Target, a bacterial DUF302 domain-containing protein: MRLYLLEDFTSDQITAITSRLNEMELAGAMEGIYWLPCPQELLSDVQKDHTEECGPHCMAVEINGTELRMELLVRARNKLRCECVSYASPELRAHMIKYIDDMLTELDIYV

Starting binder, a nanobody (VHH): QVQLVESGGGLVQPGRSLRLSCAASGYTLKYKVIAWYRQAPGKQRELVASIGKYIGPSYADSVKGRFTISRDNGKNTVYLQMNSLKPEDTAVYYCNVQLKDYWGQGTQVTVSS

The predicted pose of the binder on its target:
């Protein structure tokens, strides 16, 4: 399993992160699960071809206790199993990690 | 009540430009991921461009270099600048909040001699 893990947030920091993710309306059906849409141009060719049927393609973020975990697997919103579900390229994962880090910086959270 | 209103479409000659607007009411776009989609007759809806607060603009390969998506949070509006238009860009263009079922009615763009 490949993931980006940040831990040891304070309770106030978790509240701030959760509030922002809710403002972005990224919450999934399960509590603590959020979906970050991936930029189209950084998807693989298979993922681009599948965007109409399977997309949008997202990475899952879980808030659990004092931890934030982003799975580096790119998932399809409308399809649980498909060849377009695969781990992010190095370029895409760097971009999505920066997404998380920029959000934390705006909230004045440094880990 | 969430309302997205697209505007700025029209009939133009190939090589010309249009700027589409998506204005939101009852809903703040600032932190959302906003996308433009297009649908030509008889074809499936196609993602054209998207923009988010922390994710910069991204584009479909067919429009990259010609189209620019931007956002004005003060006006609660997202734009699509469409340069060097081609007949294959002819479609109804929709804005959408990604991961939500919030869509506008669409604006027609027709590129024809």
């Amino acid at each position: 399993m490949r993931l980006y893990l940040l831990e040891d947030f304070t309770s106030d920091q978790i509240t701030a992160i959760t509030s922002r993710l809710n403002e972005m309306e990224l919450a999934g059906a399960m509590e603590g699960i959020y979906w970050l849409p991936c930029p189209q141009e950084l998807l693989s060719d298979v993922q681009k071809d599948h965007t109409e049927e399977c997309g949008p393609h997202c990475m899952a973020v879980e808030i659990n206790g004092t931890e934030l975990r982003m799975e580096l697997l790119v998932r399809a919103r409308n399809k649980l199993r498909c060849e377009c579900v695969s781990y992010a390229s190095p370029e895409l994962r760097a971009h999505m990690i920066k997404y998380i880090d920029d959000m934390l910086t705006e909230l004045d959270i440094y880990v | 009540q969430v309302q997205l209103v697209e505007s700025g479409g029209g009939l133009v000659q190939p090589g010309r430009s249009l700027r589409l607007s998506c204005a939101a009411s009852g809903y703040t776009l600032k932190y959302k991921v906003i996308a433009w989609y297009r649908q030509a007759p008889g074809k499936q809806r196609e993602l054209v461009a998207s923009i988010g607060k922390y994710i910069g603009p991204s584009y479909a390969d067919s429009v990259k270099g010609r189209f620019t998506i931007s956002r004005d949070n003060g006006k609660n509006t997202v734009y699509l600048q469409m340069n060097s238009l081609k007949p294959e860009d002819t479609a109804v263009y929709y804005c959408n909040v990604q991961l939500k079922d919030y869509w506008g009615q669409g604006t027609q763009v027709t590129v024809s001699s």

The site spans helices, strands and loops of the target. The binder's CDR1 lies against target Arg20, Glu23, Met24 and Glu25. CDR2 reaches the target helix bearing Tyr99 and Glu106, as well as Pro39 and Glu41, while CDR3 meets target Trp35, Pro37 and Glu25. Numbering is sequential along each chain and follows no antibody scheme. All structures and binding effects are computed, not measured.

## Mutant 1: Y31L

Binder Tyr31 in CDR1 rests against target Arg20, Glu23 and Met24. Replacing it with leucine increases predicted affinity, and Y31L is carried forward. Leucine touches the same residues, so the contacts do not explain the gain, though a smaller aliphatic group may fit this helix surface more easily.

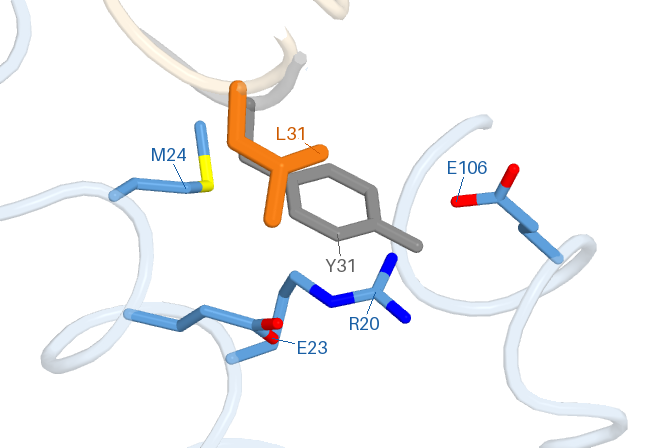
Y31L near target Arg20, Glu23 and Met24, with the old side chain in gray, the new one in orange and target residues in blue. The close-ups each come from a single predicted structure, whose polar contacts are dashed; some don't hold up in repeat predictions, and the text doesn't count them.

## Mutant 2: Y54L

Binder Tyr54 in CDR2 hydrogen-bonds to target Arg20 and Glu106 and packs against Met24, Tyr99, Asp102, Met103 and Glu106. Leucine here is predicted to be very harmful, and the running best stands. No reliable binding mode emerges, probably because leucine offers neither the broad ring nor the hydroxyl that reaches the charged residues.

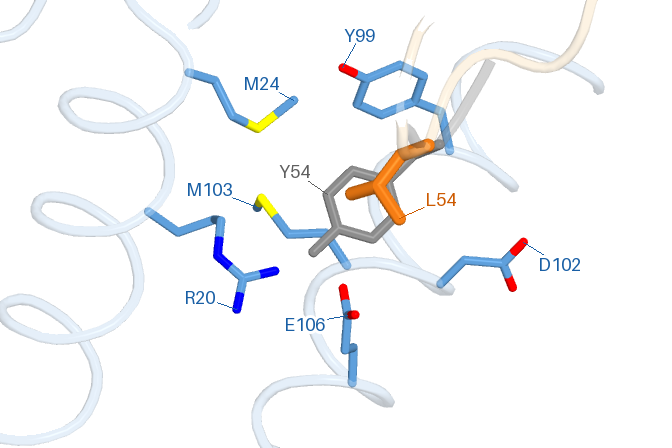
Y54L with target Arg20, Met24, Tyr99, Asp102, Met103 and Glu106.

## Mutant 3: L31Y, I55M

Binder Leu31, beside target Arg20, Glu23 and Met24, reverts to tyrosine. Ile55 in CDR2, against target Pro39 and Tyr99, becomes methionine. Together the edits are predicted to be harmless, but bring no gain and are not kept. Both residues retain their partners, and binder Leu99 picks up target Cys58. Since tyrosine was the poorer choice at 31, methionine may be offsetting that cost.

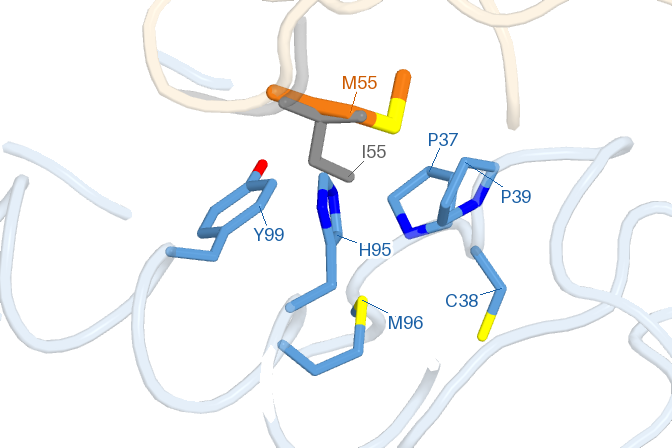
I55M with target Pro37, Pro39, His95 and Tyr99.

## Mutant 4: Y27K, S58E

Binder Tyr27 in CDR1 packs against and hydrogen-bonds to target Glu25. Ser58 in CDR2 touches target Pro39 and Glu41 and hydrogen-bonds to the Gln40 backbone. With lysine and glutamate in their places, the mutant comes out far behind in the prediction and is dropped. Its placement on the target is uncertain. Glutamate may be too long for a spot so near the backbone, but the edits cannot be separated.

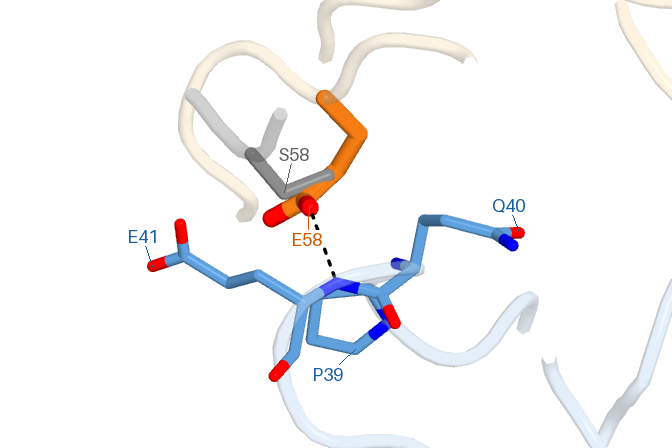
S58E with target Pro39, Gln40 and Glu41.

## Mutant 5: S58D, Q98I

Binder Ser58, along target Pro39 to Glu41, becomes aspartate. Gln98 in CDR3, which only grazes target Pro37 and Pro56, becomes isoleucine. The pair is predicted to stabilize the complex, and both edits join the running best.

Asp58 hydrogen-bonds to the backbone of both target Gln40 and Glu41, while Ile98 settles against the prolines and binder Lys64 now packs against Glu41. A short carboxylate suits backbone amides and a hydrocarbon suits proline rings, so either edit could outweigh the like charges of Asp58 and target Glu41.

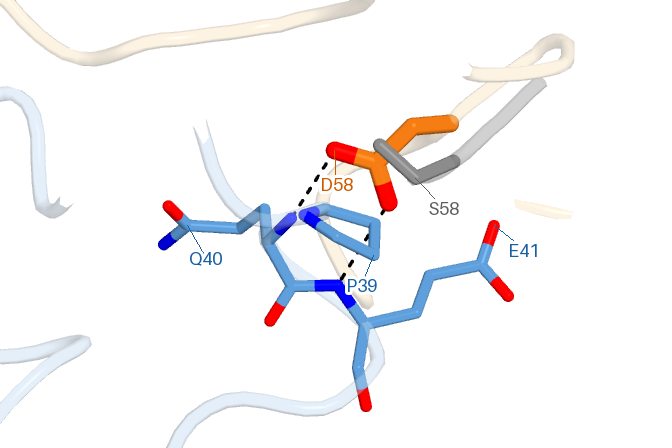
S58D with target Pro39, Gln40 and Glu41.

## Mutant 6: K30R, L31Y, D58S

Binder Lys30 in CDR1, with no lasting target contact, becomes arginine. Leu31, on target Glu23 and Met24, and Asp58, bonded to the Gln40 and Glu41 backbone, return to tyrosine and serine. Predicted affinity decreases, so the running best is unchanged. Arg30 finds no partner, Tyr31 adds target Arg20, and Ser58 lacks the backbone bonds. Binder Lys64 also stops packing against Glu41. The reversions are the likelier cause.

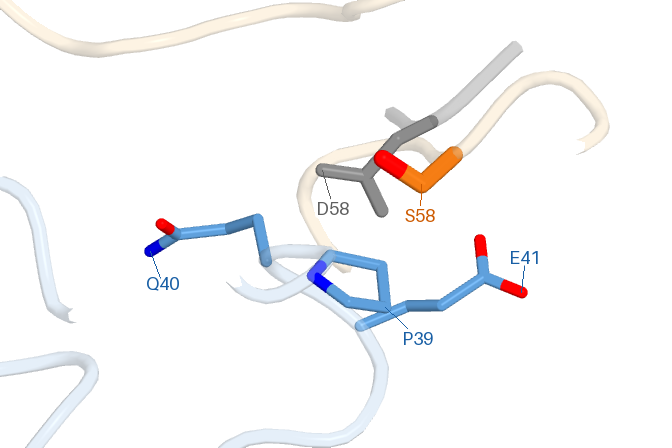
D58S with target Pro39, Gln40 and Glu41.

## Mutant 7: Y27F, Y54F

These edits remove the hydroxyls of binder Tyr27, which bonds to target Glu25, and Tyr54, which bonds to target Arg20 and Glu106. The mutant is a poorer predicted binder and is set aside. Phe27 leaves the target, and binder Tyr102 bonds to Glu25 instead. Phe54 keeps the ring's packing but loses the hydrogen bonds, a plausible cost, although CDR3 also gives up some packing against target Pro37 and Pro56.

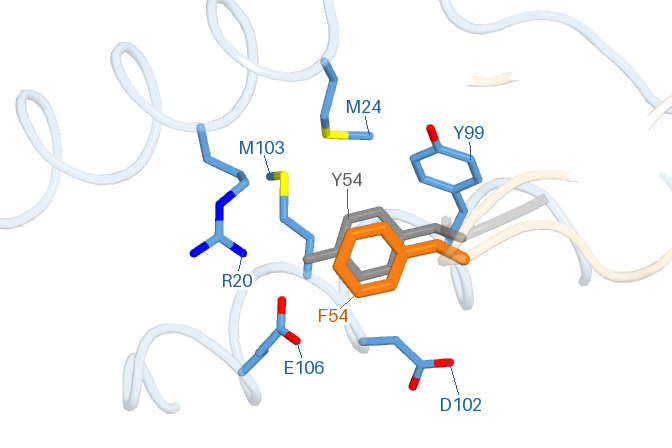
Y54F with target Arg20, Met24, Tyr99, Asp102, Met103 and Glu106.

## Mutant 8: K53R

Binder Lys53 in CDR2 forms a salt bridge with target Glu106. Arginine leaves predicted affinity about the same, and the running best keeps lysine. The salt bridge persists, suggesting that either long, positive side chain serves.

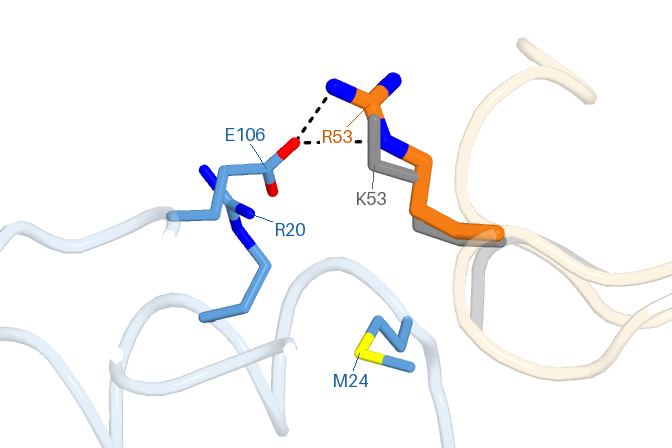
K53R with target Arg20, Met24 and Glu106.

## Mutant 9: I55L, D58W

Binder Ile55, against target Tyr99, becomes leucine, and Asp58, on the target's Gln40 and Glu41 backbone, becomes tryptophan. The combination is predicted to destabilize the complex greatly and is not retained. The binder has no dependable modelled position. Tryptophan is the more suspect edit, since it is bulky and cannot accept hydrogen bonds as aspartate does.

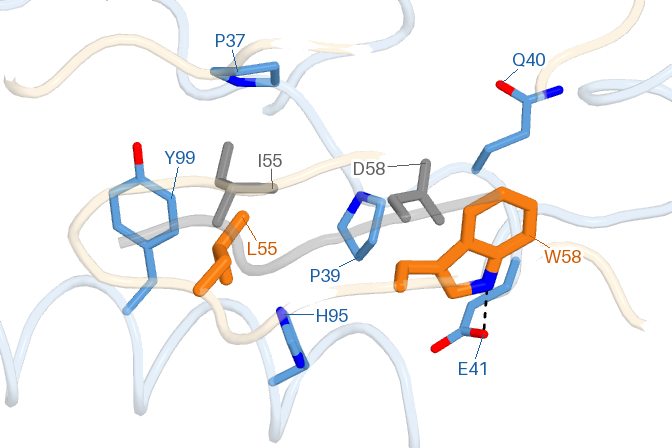
D58W and I55L with target Pro39, Gln40, Glu41 and Tyr99.

## Mutant 10: V33I, K53R, I55Q

Binder Val33 in CDR1 touches target Pro37, Lys53 pairs with target Glu106, and Ile55 lies on target Tyr99. Changing them to isoleucine, arginine and glutamine is predicted to be helpful, and all three edits are kept.

Each residue holds the same partner, so the contacts leave the gain unexplained. K53R was neutral alone, which points toward the other edits. Isoleucine may cover Pro37 more fully, or glutamine may suit a partly exposed spot.

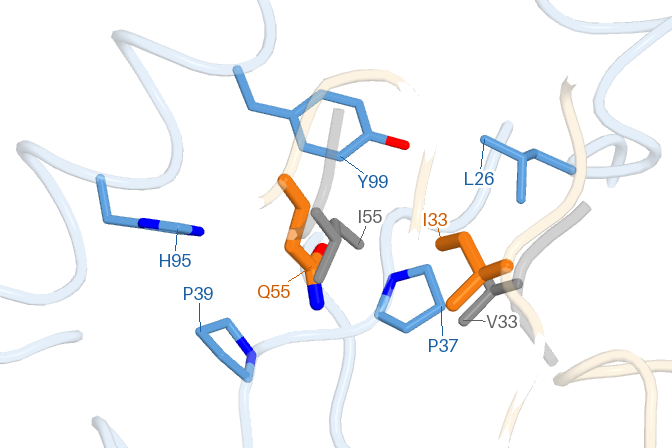
I55Q and V33I with target Leu26, Pro37, Pro39 and Tyr99.

## Mutant 11: Y27T, I33L

Binder Tyr27, hydrogen-bonded to target Glu25, becomes threonine, and Ile33, on target Pro37, becomes leucine. This mutant comes out ahead in the prediction and becomes the running best.

Leu33 stays on Pro37. Thr27 hardly reaches Glu25, but binder Lys32 now forms a salt bridge with that glutamate and binder Tyr102 hydrogen-bonds to it. Binder Glu46 also meets target Glu52. The smaller residue at 27 may make room for other partners of Glu25, though neither edit is isolated. Tyr27 thus appears dispensable, which shifts suspicion in mutant 7 toward Y54F.

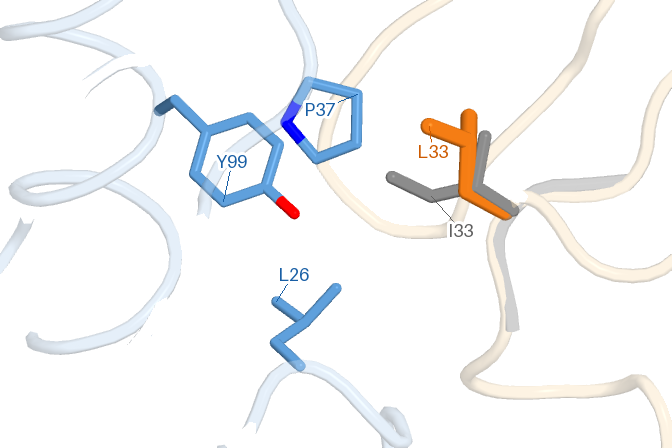
I33L with target Leu26, Pro37 and Tyr99.

## Mutant 12: Y59E, K100H, Y102M

Binder Tyr59 in CDR2, whose backbone bonds to target Glu41, becomes glutamate. In CDR3, Lys100 and Tyr102, which engage target Glu25 by a salt bridge and a hydrogen bond, become histidine and methionine. Predicted affinity decreases sharply, and the edits are discarded.

Glu59 and Met102 make no lasting contact, His100 offers Glu25 only a hydrogen bond, and binder Lys32, Lys64 and Ile98 lose some packing. Trading positive charge for negative probably suits this acidic surface poorly.

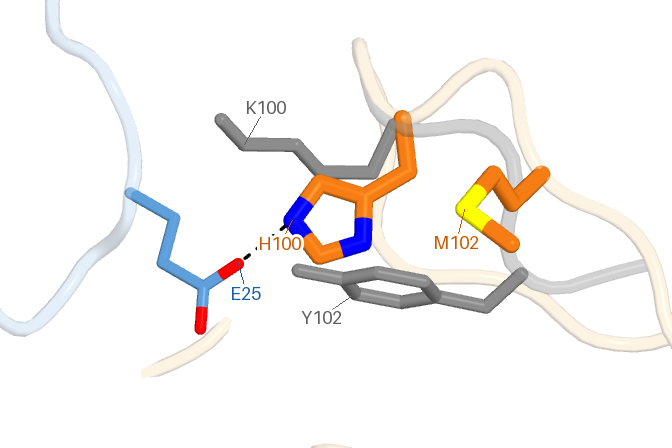
K100H and Y102M with target Glu25.

## Mutant 13: L31Y, R53K, D58S

Starting residues are restored at binder Leu31, on target Arg20 and Glu23, at Arg53, paired with Glu106, and at Asp58, along Pro39 to Glu41. The reversions are predicted to be harmful, and the running best stands.

Tyr31 and Lys53 keep those partners. Ser58 retains the backbone bonds this time but no longer packs against target Gln40, and binder Glu46 and Lys64 lose packing. The result fits the earlier preference for leucine at 31, while the share due to Asp58 remains unclear.

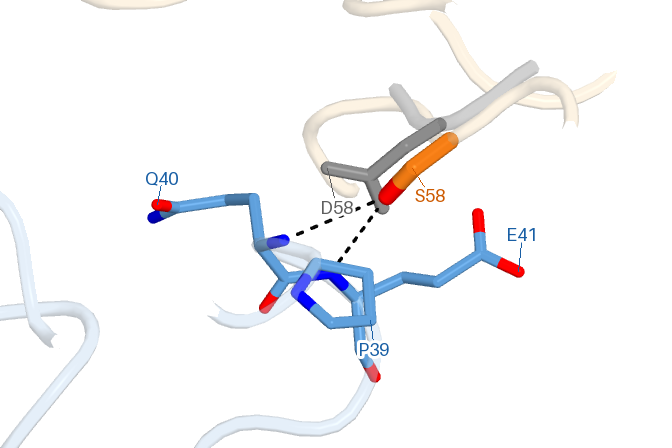
D58S with target Pro39, Gln40 and Glu41.

## Mutant 14: Y54V, D58I

Binder Tyr54, which bridges target Arg20 and Glu106, becomes valine, and Asp58, bonded to the target's Gln40 and Glu41 backbone, becomes isoleucine. The result is a much poorer predicted binder and is not pursued. No convincing complex is modelled. Neither new side chain can hydrogen-bond, and the loss of the ring could suffice, as Y54L suggests.

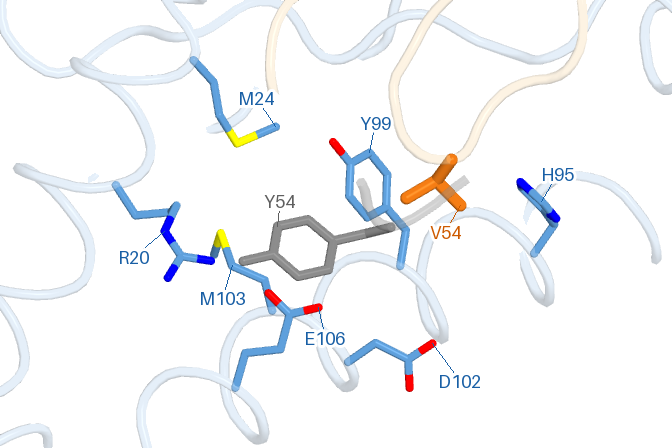
Y54V with target Arg20, Met24, Tyr99, Asp102, Met103 and Glu106.

## Mutant 15: Y54D, D58N, L99H

Binder Tyr54, packed among target Met24, Tyr99 and Met103, becomes aspartate, and Asp58, beside Gln40 and Glu41, becomes asparagine. Leu99 in CDR3, against target Trp35 and Pro37, becomes histidine. The set is predicted to be severely harmful and is dropped. The binding mode is unresolved. Asp54 would remove the ring and put negative charge near target Asp102 and Glu106, so little can be inferred about the other edits.

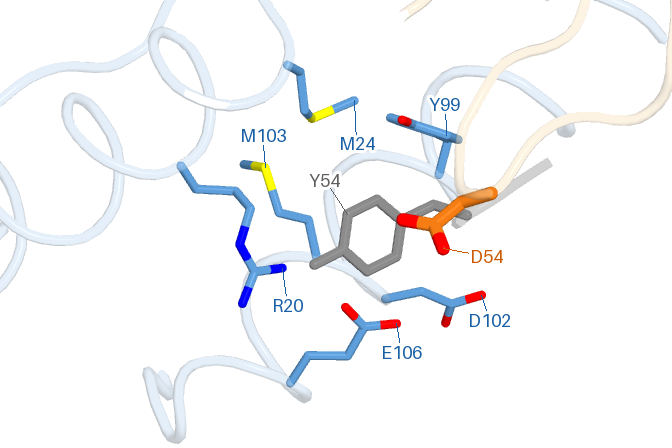
Y54D with target Arg20, Met24, Tyr99, Asp102, Met103 and Glu106.

## Mutant 16: L33F, D58L

Binder Leu33, on target Pro37, becomes phenylalanine, and Asp58, on the target's Gln40 and Glu41 backbone, becomes leucine. The mutant falls far behind in the prediction, leaving the running best in place.

Phe33 reaches further, adding target Leu26, Leu36 and Tyr99, but Leu58 touches only Pro39. The salt bridge from binder Asp61 to target Lys48 also disappears. Added hydrophobic contact apparently fails to offset the lost polar bonds, and the ring itself may crowd the interface.

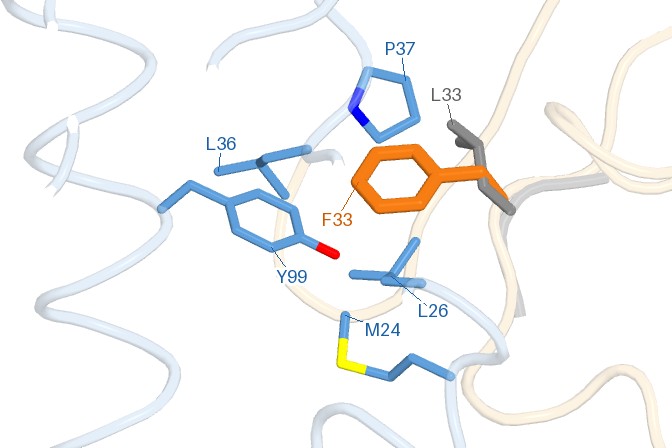
L33F with target Met24, Leu26, Leu36, Pro37 and Tyr99.

## Mutant 17: R53H, D58F, Y102N

Binder Arg53, paired with target Glu106, becomes histidine. Asp58, bonded to the target backbone, becomes phenylalanine, and Tyr102, bonded to target Glu25, becomes asparagine. These edits are predicted to destabilize the complex strongly and are not kept.

His53 replaces the salt bridge with a hydrogen bond, and Asn102 leaves the target. Phe58 lies against target Pro39, Glu41 and His95 without backbone bonds. Binder Gln55 gains a bond to His95, but Asp61 again loses target Lys48, suggesting that bulk at 58 displaces the neighboring framework.

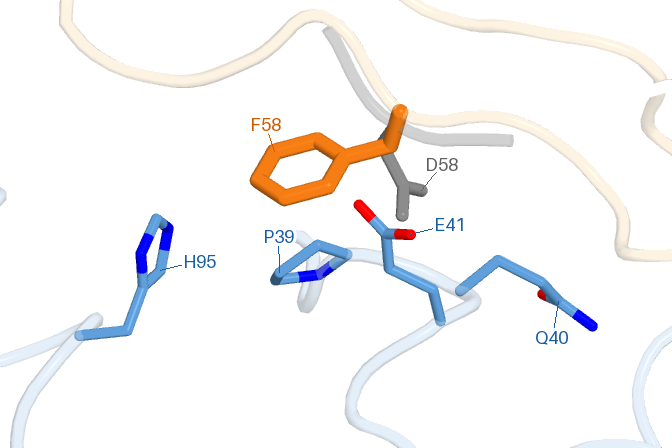
D58F with target Pro39, Gln40, Glu41 and His95.

## Final design and preferences of the target

The best design overall is mutant 11, which carries Y27T, Y31L, V33L, K53R, I55Q, S58D and Q98I. It is a far better predicted binder than the starting nanobody, and its interface is modelled with confidence.

Final sequence: QVQLVESGGGLVQPGRSLRLSCAASGTTLKLKLIAWYRQAPGKQRELVASIGRYQGPDYADSVKGRFTISRDNGKNTVYLQMNSLKPEDTAVYYCNVILKDYWGQGTQVTVSS

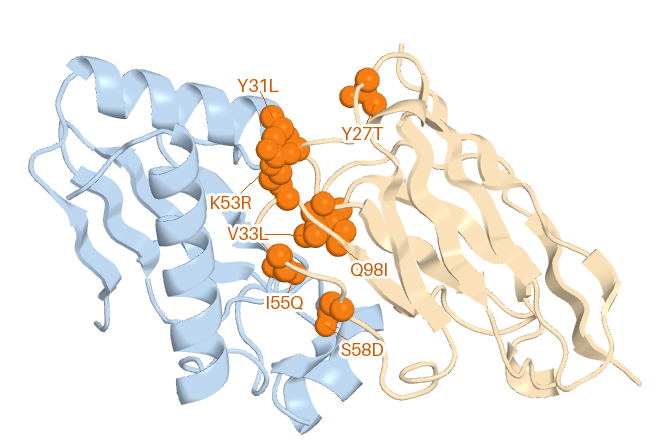
The final complex, with the target in pale blue, the binder in pale orange and side chains that differ from the start as orange spheres.

The predictions favor an interface built around binder positions 54 and 58. Tyrosine at 54 supplies a ring for target Met24, Tyr99 and Met103 and a hydroxyl for Arg20 and Glu106. Position 58 appears to need a short hydrogen-bond acceptor for the target's Gln40 and Glu41 backbone, with aspartate in the best designs and serine tolerated.

Around these, the predictions favor leucine at binder position 31 and aliphatic residues at 33, 98 and 99 for the patch around target Pro37. Target Glu106 accepts lysine or arginine at 53. Target Glu25 is served by binder Lys32, Lys100 and Tyr102, with a small residue at 27. Position 55 is more permissive, accommodating isoleucine, methionine or glutamine.

The changes to avoid, on these predictions, are replacing Tyr54, placing a long or hydrophobic side chain at 58, and removing the binder's charged and polar partners for target Glu25 and Glu106. Only Y31L, Y54L and K53R were tested alone, so the other preferences are inferred from combined edits.